The target is a DUF6968 domain-containing protein.

Target sequence: MPGSRFLSGSDAMIILTHRLRLQSPQGERAIEIAIHQPEPDDRCWTCAYSIGWPDRTRKSQAYGLDALQALVMALQKIGSEIYTSDHHRSGSLRAEGDERGYGFPVPQGLKDMVIGSDADLV

Starting binder sequence: QRSLYELVRRFLVAFLSQLGVHGFSDEEIDELVRKILEAYREHEEDEDESPLDAVNFVLKFFIRQGVYFDFNLEAIRRRR

A model of the two together, with the target as the first chain:
């Protein structure tokens, strides 16, 4: 049903996409991340995103006082989810190309989790 | 679990700070963490939910109240 108490859906336009690579027993797979246009909501802004994990697409959102803050919060929420995922912990997840980081920021208080060029984004 | 508690606490503190919300004592943070975990556990598990979603739901309430500009922490404390 519609919903998780903690989640809400969005059909806003995708404005950004990003790709990671995942090494699995079945071979290497692309992990597509999509970020949607921030939209106004009741007394806040929301920014939806998806992460295309192999088992199922993770869909969620972040919130902010305005559109820009909602976007920043979404990017940091994505980064936090990636760095706390089993895929990161096992060493199976990689950025597309030669970059060492995943390309997502995390909040300052979580910076001890980041690797490579992501450490420069905080 | 203790590890889940610590993860939720880290998320909560980090994202409150990111929103510019300050002034909660450690005890108040721990109370919020307990309420978050209580709500998270009472929900039937949804494959699409994570602890960060539960934290984010609390952040939504603070954003809707305008908390990081003129927030009155004493009013929130008394509602408990």
């Amino acid at each position: 049903m519609p919903g998780s108490r903690f989640l809400s859906g969005s059909d806003a336009m995708i404005i950004l996409t990003h790709r990671l690579r995942l090494q699995s027993p079945q071979g290497e797979r692309a992990i597509e991340i999509a970020i949607h246009q921030p939209e106004p909501d009741d007394r806040c802004w929301t920014c939806a995103y998806s992460i295309g994990w192999p088992d199922r697409t993770r869909k969620s959102q972040a919130y902010g006082l305005d559109a820009l803050q909602a976007l920043v919060m979404a990017l940091q929420k994505i980064g936090s989810e990636i760095y706390t995922s089993d895929h990161h912990r096992s060493g199976s997840l990689r950025a597309e190309g030669d970059e060492r980081g995943y390309g997502f920021p995390v909040p300052q208080g979580l910076k001890d989790m980041v690797i490579g060029s992501d450490a420069d984004l905080v | 679990q203790r590890s889940l508690y610590e993860l939720v606490r880290r998320f909560l503190v980090a994202f409150l700070s990111q929103l510019g919300v300050h002034g909660f004592s450690d005890e108040e943070i721990d109370e919020l963490v307990r309420k978050i975990l209580e709500a998270y556990r009472e929900h039937e598990e949804d494959e699409d939910e994570s602890p960060l979603d539960a934290v984010n739901f609390v952040l939504k309430f603070f954003i809707r109240q305008g908390v990081y500009f003129d927030f009155n922490l004493e009013a929130i404390r008394r509602r408990r």

All the structures and binding effects described here come from computational prediction, and none has been measured.

With the starting binder as the template, what happens when its third helix takes Phe57→His and Leu59→Lys?

The pair is expected to reduce affinity greatly. In the template, Phe57 rests against target Arg5 and Phe6, while Leu59 only grazes target Met73. The variant cannot be placed reliably on the target, so its contacts are unknown. Making two hydrophobic side chains polar may weaken the interface or the binder's own fold.

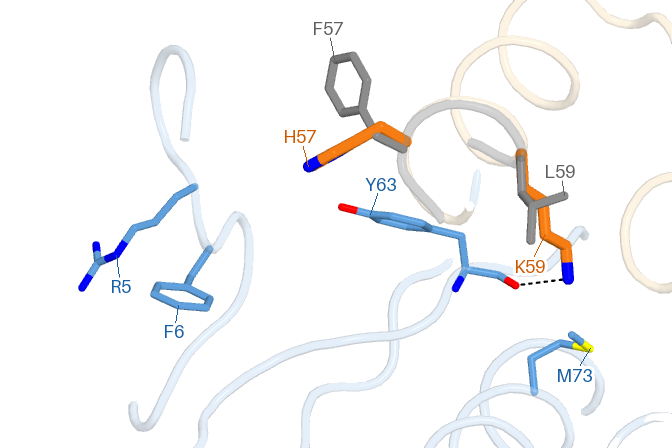
Binder replacements Phe57→His and Leu59→Lys, with old side chains in gray, new ones in orange, and target Arg5, Phe6, Tyr63 and Met73 in blue. Here and below, any dashes link polar atoms that lie close in one sampled model; the discussion ignores those that don't recur across predictions.

How does the binder fare with Leu19→Phe in the first helix and Asp53→Arg in the third?

This variant is expected to hurt binding badly. Asp53 forms salt bridges with target Arg58 and Lys77 and a hydrogen bond with target Ser60, and Leu19 lies against target Met73. No dependable model of the new complex emerges. An arginine between two positive target residues is a plausible cause, although the larger side chain at position 19 may contribute.

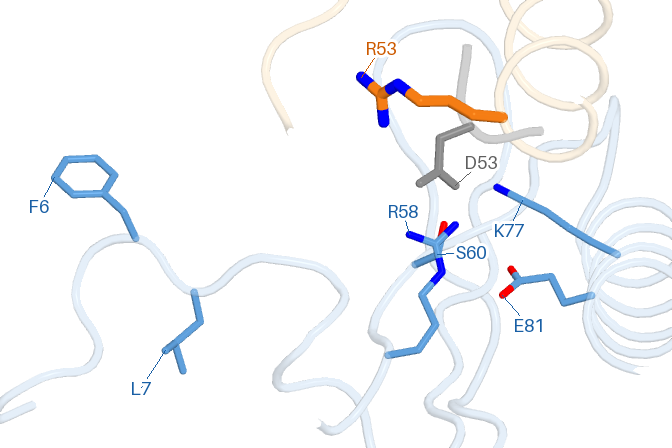
Binder Asp53→Arg, with target Arg58, Ser60, Lys77 and Glu81.

What comes of Glu49→Tyr, in the loop before the third helix, together with Ile63→Trp in that helix?

These replacements are expected to reduce affinity. Glu49 hydrogen-bonds to target Ser4 and touches target Phe6 and Leu7, whereas the tyrosine merely brushes target Arg58. The tryptophan keeps the isoleucine's contacts with target Tyr63 and Gly64, but trades target Cys44 for Leu65 and Gln69. Binder Lys60 gains a salt bridge to target Asp41, yet binder Ala39, His43 and Asp53 each lose a contact near the target's N-terminus. A looser hold on that segment may outweigh the gains.

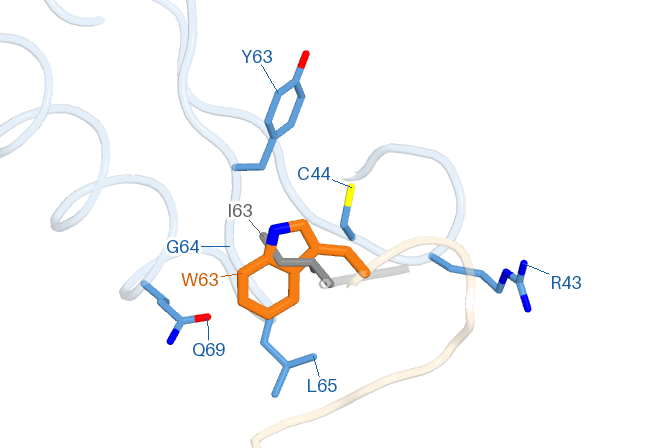
Binder Ile63→Trp, with target Cys44, Tyr63, Gly64, Leu65 and Gln69.

What is the effect of Phe15→Leu in the first helix, paired with the loop replacement Asp48→Met?

The combination is expected to hurt. The ring of Phe15 reaches target Met73, Gln76, Lys77 and Pro107, and the smaller leucine retains only Pro107. Asp48 has a salt bridge to target Arg56 and a backbone hydrogen bond to target Arg58, while methionine finds no lasting partner. Binder Glu49 takes up salt bridges with both arginines, so the lost aromatic packing may be the harder loss to make good.

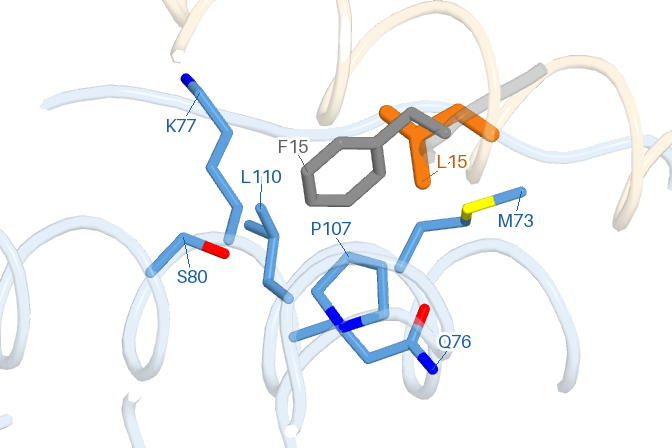
Binder Phe15→Leu, with target Met73, Gln76, Lys77 and Pro107.

How do Ala14→Met in the first helix and Phe57→Tyr in the third affect binding?

They are expected to reduce affinity sharply. Ala14 fits against target Pro107, Gly109 and Leu110. In the variant the binder shifts, and the methionine meets target Met73, Gln76 and Pro107, while binder Phe15 loses target Gln76, Lys77 and Pro107. Tyr57 also fails to keep the phenylalanine's hold on target Arg5 and Phe6. One reading is that a long side chain at position 14 competes for the surface Phe15 normally covers.

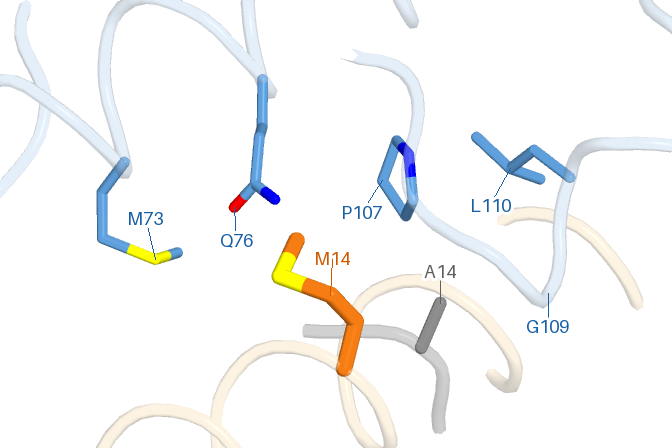
Binder Ala14→Met, with target Met73, Gln76, Pro107, Gly109 and Leu110.

What if Leu19→Phe is combined with Arg64→Lys, late in the third helix?

This pairing is expected to hurt binding. Phe19 keeps the leucine's contact with target Met73 and adds target Gln69. Arg64 forms a salt bridge with target Asp41 and a hydrogen bond to the backbone of target Asp42. Lysine gives up both, lying against target Asp42 and Cys44 with a backbone hydrogen bond to target Arg43. Binder Asp53 also loses touch with target Leu7. The contacts do not settle which replacement is responsible.

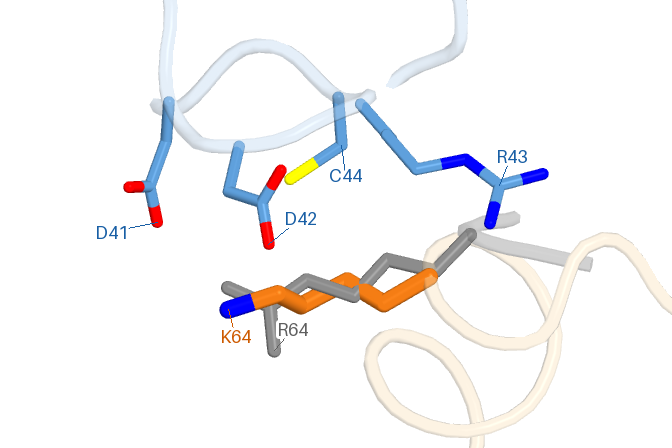
Binder Arg64→Lys, with target Asp41, Asp42, Arg43 and Cys44.

How does a variant with Asp53→Arg and Phe57→Gln, one turn apart on the third helix, compare with the template?

The change is expected to reduce affinity by a wide margin. It removes both the carboxylate that bridges target Arg58 and Lys77 and the ring that meets target Arg5 and Phe6. The modelled placement is too uncertain to show what the new side chains do, but charge repulsion and lost packing are both reasonable suspects.

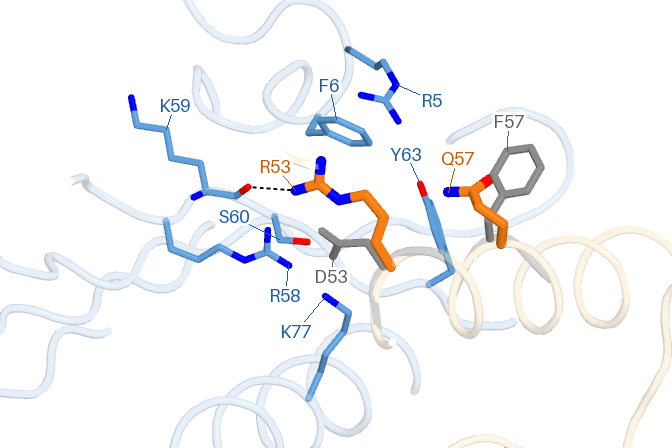
Binder Asp53→Arg and Phe57→Gln, with target Arg5, Phe6, Arg58, Ser60 and Lys77.

What do Leu52→Met and Ile63→Gln, toward opposite ends of the third helix, do together?

They are expected to hurt severely. Leu52 leans on target Lys77, and Ile63 covers target Cys44, Tyr63 and Gly64. The variant has no trustworthy bound arrangement. A polar glutamine may be a poor match for a patch that accepts isoleucine, and a flexible methionine may support the interface less well than leucine.

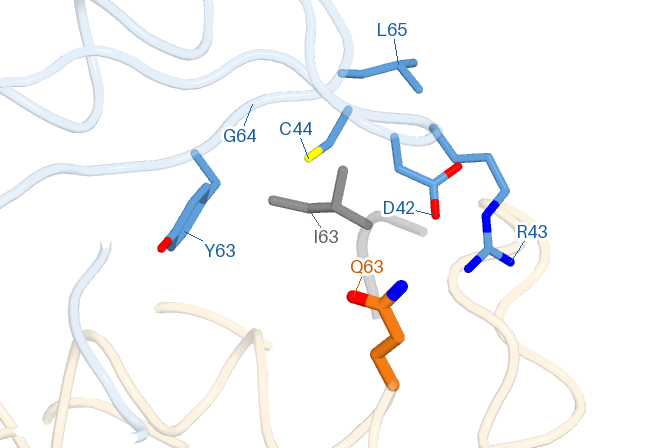
Binder Ile63→Gln, with the variant overlaid on the template's pose beside target Cys44, Tyr63, Gly64 and Leu65.

What follows from Gln18→Glu in the first helix and Ser50→Asn in the loop before the third?

The pair is expected to enhance affinity, and this variant becomes the template. Glu18 preserves the glutamine's hydrogen bond and packing with target Gln76, and adds contact with target Pro107 and a hydrogen bond to the backbone of target Gln108. A carboxylate accepts hydrogen bonds through both oxygens, which may help it link these two parts of the target. Asn50 loses the serine's hydrogen bond to target Arg58 and only skims that residue and target Glu81. Elsewhere, binder Lys60 gains a salt bridge to target Asp41. Glu18 looks the likelier contributor, though it is not tested alone.

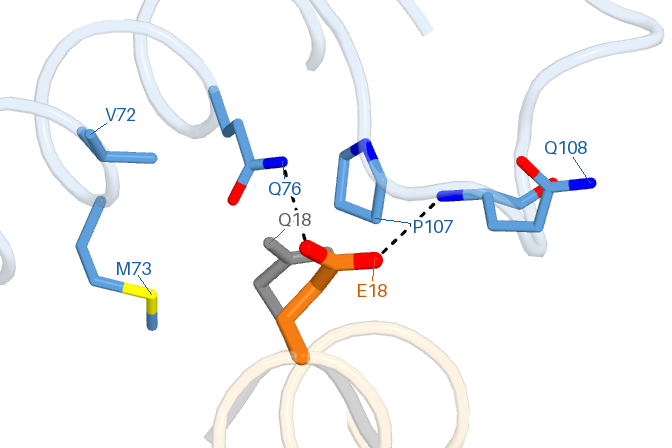
Binder Gln18→Glu, with target Gln76, Pro107 and Gln108.

How does this template respond to Leu19→Phe and Ile63→Tyr?

These replacements are expected to hurt a great deal. Locally, nothing is lost: Phe19 reaches target Gln69 as well as Met73, and the new tyrosine keeps the isoleucine's contacts while hydrogen-bonding to the backbone of target Tyr63. Those contacts do not explain the result. Farther away, binder His43 loses target Arg5, and binder Glu49 and Asp53 lose target Phe6, so the extra bulk may disturb the fit at a distance.

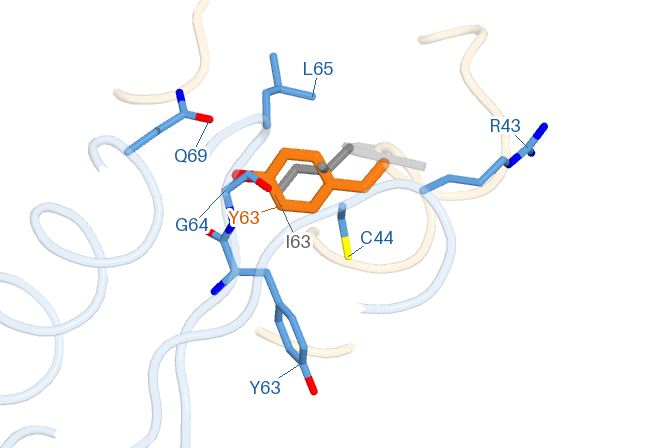
Binder Ile63→Tyr, with target Cys44, Tyr63, Gly64 and Leu65.

What happens with Asn56→Thr and Arg64→Lys, both in the third helix?

Affinity is expected to stay about the same, and the template is kept. Asn56 hydrogen-bonds to the backbone of target Gln61 and sits against target Tyr63 and Lys77. Threonine engages only Lys77, now with a hydrogen bond. Lys64 again gives up the salt bridge to target Asp41 but stays against target Asp42 and Cys44. Either both replacements are tolerated or their effects cancel.

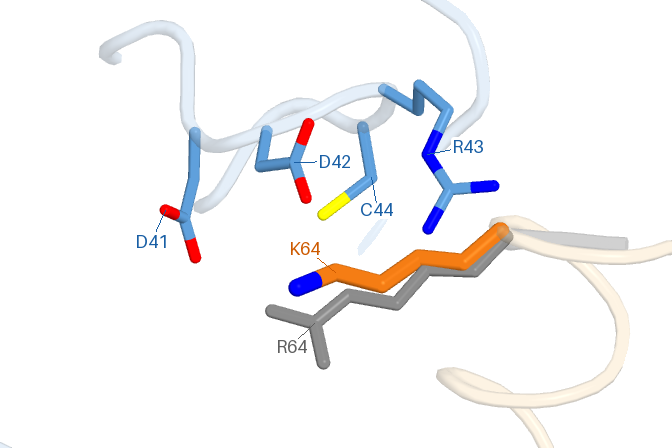
Binder Arg64→Lys, beside target Asp41, Asp42, Arg43 and Cys44.

What results from Asp48→Glu in the loop and Lys60→Tyr in the third helix?

Together they are expected to reduce affinity greatly. Glu48 maintains the aspartate's salt bridge to target Arg56 and also touches target Arg58. Tyr60 lies against target Cys44 and Tyr63 as the lysine does, but cannot replace its salt bridge to target Asp41. The binder shifts and loses contacts with target Arg5, Phe6 and Ser80. The missing charge or added bulk at position 60 may drive that movement, though the longer acid at 48 could share the blame.

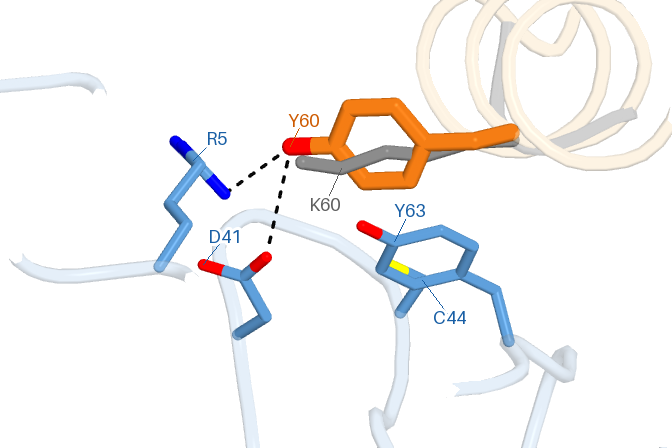
Binder Lys60→Tyr, with target Arg5, Asp41, Cys44 and Tyr63.

What if Arg64→Lys comes with Val21→Ile, in the loop after the first helix?

This combination is expected to help, and both replacements enter the template. Neither valine nor isoleucine at position 21 makes a lasting contact with the target. Lys64 rests against target Arg43 and Cys44 without the arginine's bonds to target Asp41 and Asp42, but it also avoids the close approach of like charges with Arg43. That relief may be useful, and Ile21 may act within the binder. However, the same lysine appears in variants predicted to be weaker or unchanged, so the contacts leave the gain largely unexplained.

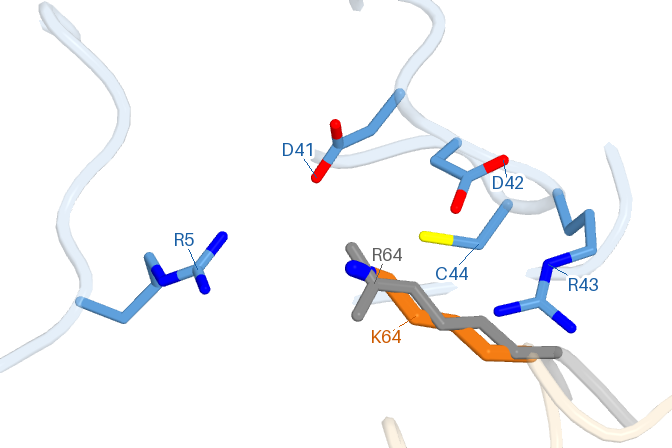
Binder Arg64→Lys, with target Arg5, Asp41, Asp42, Arg43 and Cys44.

How do Phe15→Ile in the first helix and Asp53→Glu in the third turn out?

They are expected to hurt binding badly. In the template, Phe15 spans target Met73, Gln76, Lys77, Ser80 and Pro107, and Asp53 ties together target Arg58, Ser60 and Lys77. The variant yields no reliable binding geometry. Since one position stays hydrophobic and the other stays acidic, shape or reach probably matters in at least one of them.

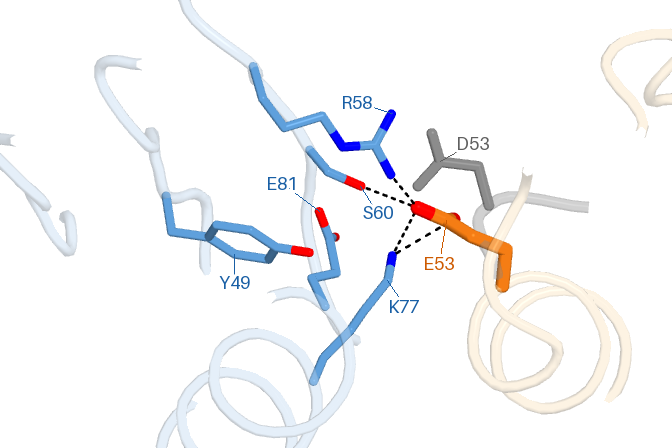
Binder Asp53→Glu, with target Arg58, Ser60, Lys77 and Glu81.

What is the outcome of Glu47→Met in the loop along with Asp53→Gly?

The pair is expected to reduce affinity steeply. Met47 loses the glutamate's contact with target Arg56. Gly53 has no side chain to bond with target Arg58, Ser60 or Lys77, and keeps only a faint touch on Arg58. Binder Leu52 gains contact with target Glu81, apparently too little to compensate. The lost salt bridges are the most direct explanation, and glycine may also destabilize the helix.

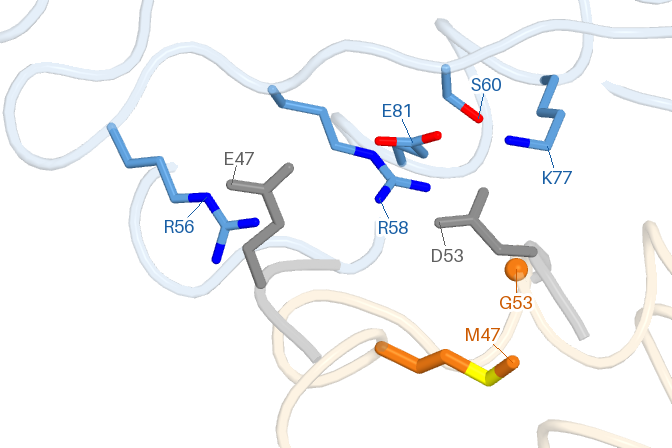
Binder Glu47→Met and Asp53→Gly, with target Arg56, Arg58, Ser60, Lys77 and Glu81.

How does the binder fare with Glu18→Met in the first helix and Asp46→Val in the loop after the second?

This variant is expected to hurt binding. Methionine stays against target Gln76 and Pro107 and adds target Met73, but lacks the glutamate's hydrogen bonds to Gln76 and the backbone of target Gln108. Binder Ala14 also loses target Gly109. Position 46 hardly meets the target with either side chain, which suggests that packing at position 18 is a poor substitute for hydrogen bonding.

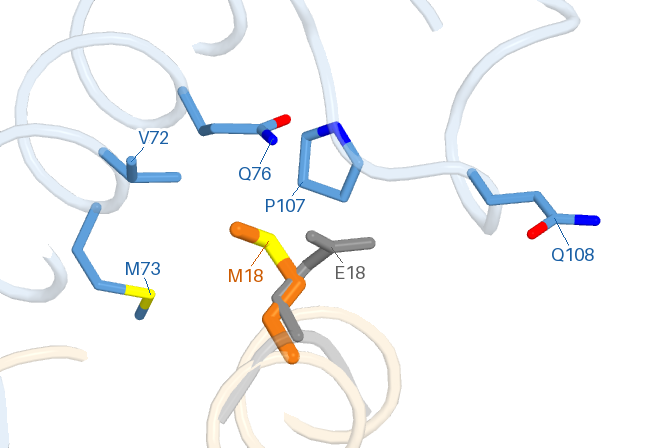
Binder Glu18→Met, with target Met73, Gln76, Pro107 and Gln108.

What do Ile63→Val and Gln65→Arg do at the far end of the third helix?

They are expected to reduce affinity. Valine, one carbon smaller than isoleucine, still touches target Gly64 and Leu65 but no longer reaches target Tyr63. Neither residue at binder position 65 holds a steady contact. Lost packing against the tyrosine ring is the visible explanation, although an effect of the added charge cannot be excluded.

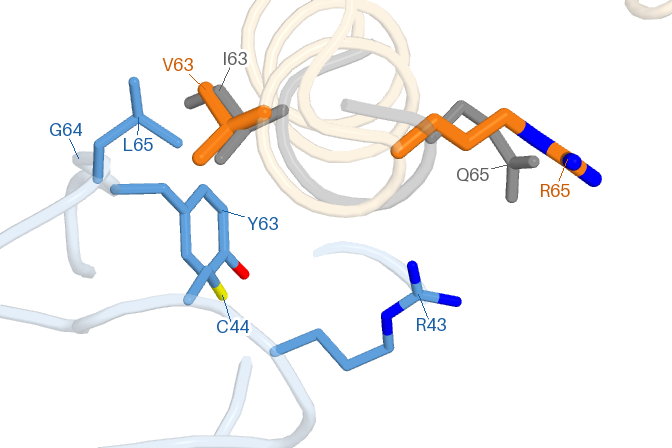
Binder Ile63→Val and Gln65→Arg, with target Tyr63, Gly64 and Leu65.

What happens when Glu18→Lys is paired with Asp46→Asn?

These replacements are expected to hurt severely. Lys18 loses the glutamate's hydrogen bonds and makes only glancing contact with target Gln69, Met73 and Gln76. Nearby, binder Ala14 loses target Gly109 and Leu110, and binder Phe15 loses target Ser80. Asn46 does turn a marginal contact with target Gly3 into a hydrogen bond to its backbone. Because a charged lysine side chain cannot accept hydrogen bonds, the result fits the idea that an acceptor at position 18 helps seat the first helix.

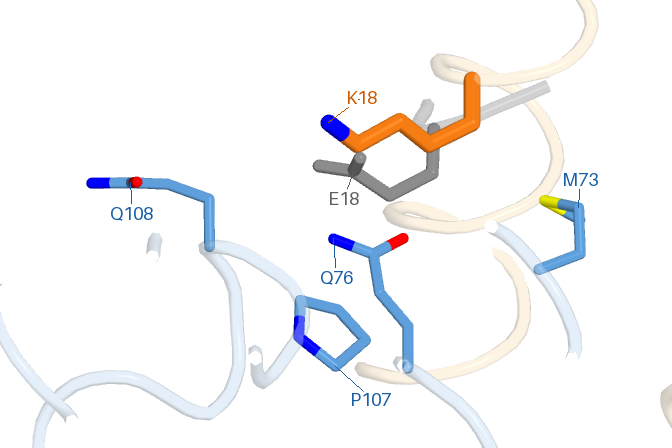
Binder Glu18→Lys, with target Met73, Gln76, Pro107 and Gln108.

What comes of Arg2→Met at the binder's N-terminus and Glu49→Ile in the loop before the third helix?

The pair is expected to enhance affinity, and both replacements are kept. Met2 lies against target Met113, as the arginine does. Glu49 has no stable partner in this template, whereas isoleucine settles against target Phe6 and Leu7, a natural match for a hydrophobic side chain. Around it, binder Glu47 gains contact with target Phe6, binder Phe57 regains target Arg5, and binder Asn50 hydrogen-bonds to target Glu81. A firmer hold on the target's N-terminal segment probably contributes, but Met2 may help too.

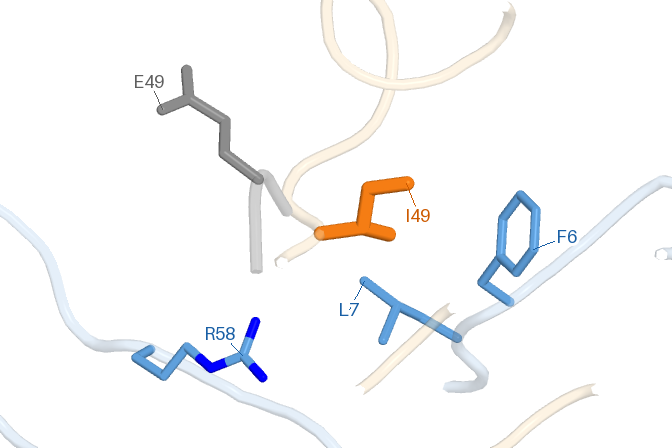
Binder Glu49→Ile, with target Phe6, Leu7 and Arg58.

This variant is the best design overall. It carries Arg2→Met, Gln18→Glu, Val21→Ile, Glu49→Ile, Ser50→Asn and Arg64→Lys. Together they are expected to enhance affinity greatly over the starting binder, and the interface is predicted with confidence.

Final binder sequence: QMSLYELVRRFLVAFLSELGIHGFSDEEIDELVRKILEAYREHEEDEDINPLDAVNFVLKFFIKQGVYFDFNLEAIRRRR

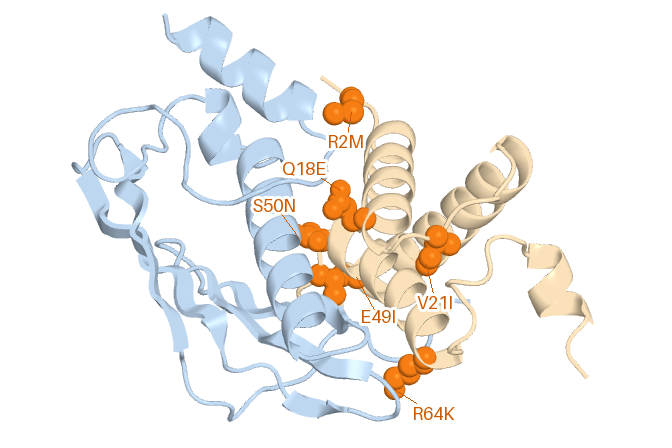
The whole final complex, with the target in pale blue, the binder in pale orange, and side chains that differ from the start as orange spheres.

What, then, does this target want from a binder? Because the replacements come in pairs, preferences at single positions are inferences. On the first helix, the predictions favor a small Ala14 against target Pro107, Gly109 and Leu110, an aromatic Phe15 across target Gln76, Lys77, Ser80 and Pro107, and a hydrogen-bond acceptor, Glu18, linking target Gln76 to the backbone of Gln108. Binder Arg10 and Phe11, which are never varied, extend this surface with a salt bridge to target Asp112 and packing against target Leu110.

In the loop and third helix, the predictions favor a short acid, Asp53, between target Arg58 and Lys77, with another acid at position 48 facing target Arg56. Hydrophobic Ile49 and Phe57 cover target Arg5, Phe6 and Leu7, while Lys60 and Ile63 lie against target Tyr63. Position 64 appears to accept arginine or lysine.

The predictions disfavor variants that replace Asp53, even with glutamate, that shrink Phe15 or enlarge Ala14, or that put methionine or lysine at position 18. The same holds for those with phenylalanine at 19, a more polar residue at 57, tyrosine at 60, or a larger, smaller or more polar side chain at 63. Extra local contacts are not enough, since several variants gain them while losing their modelled hold elsewhere on the target.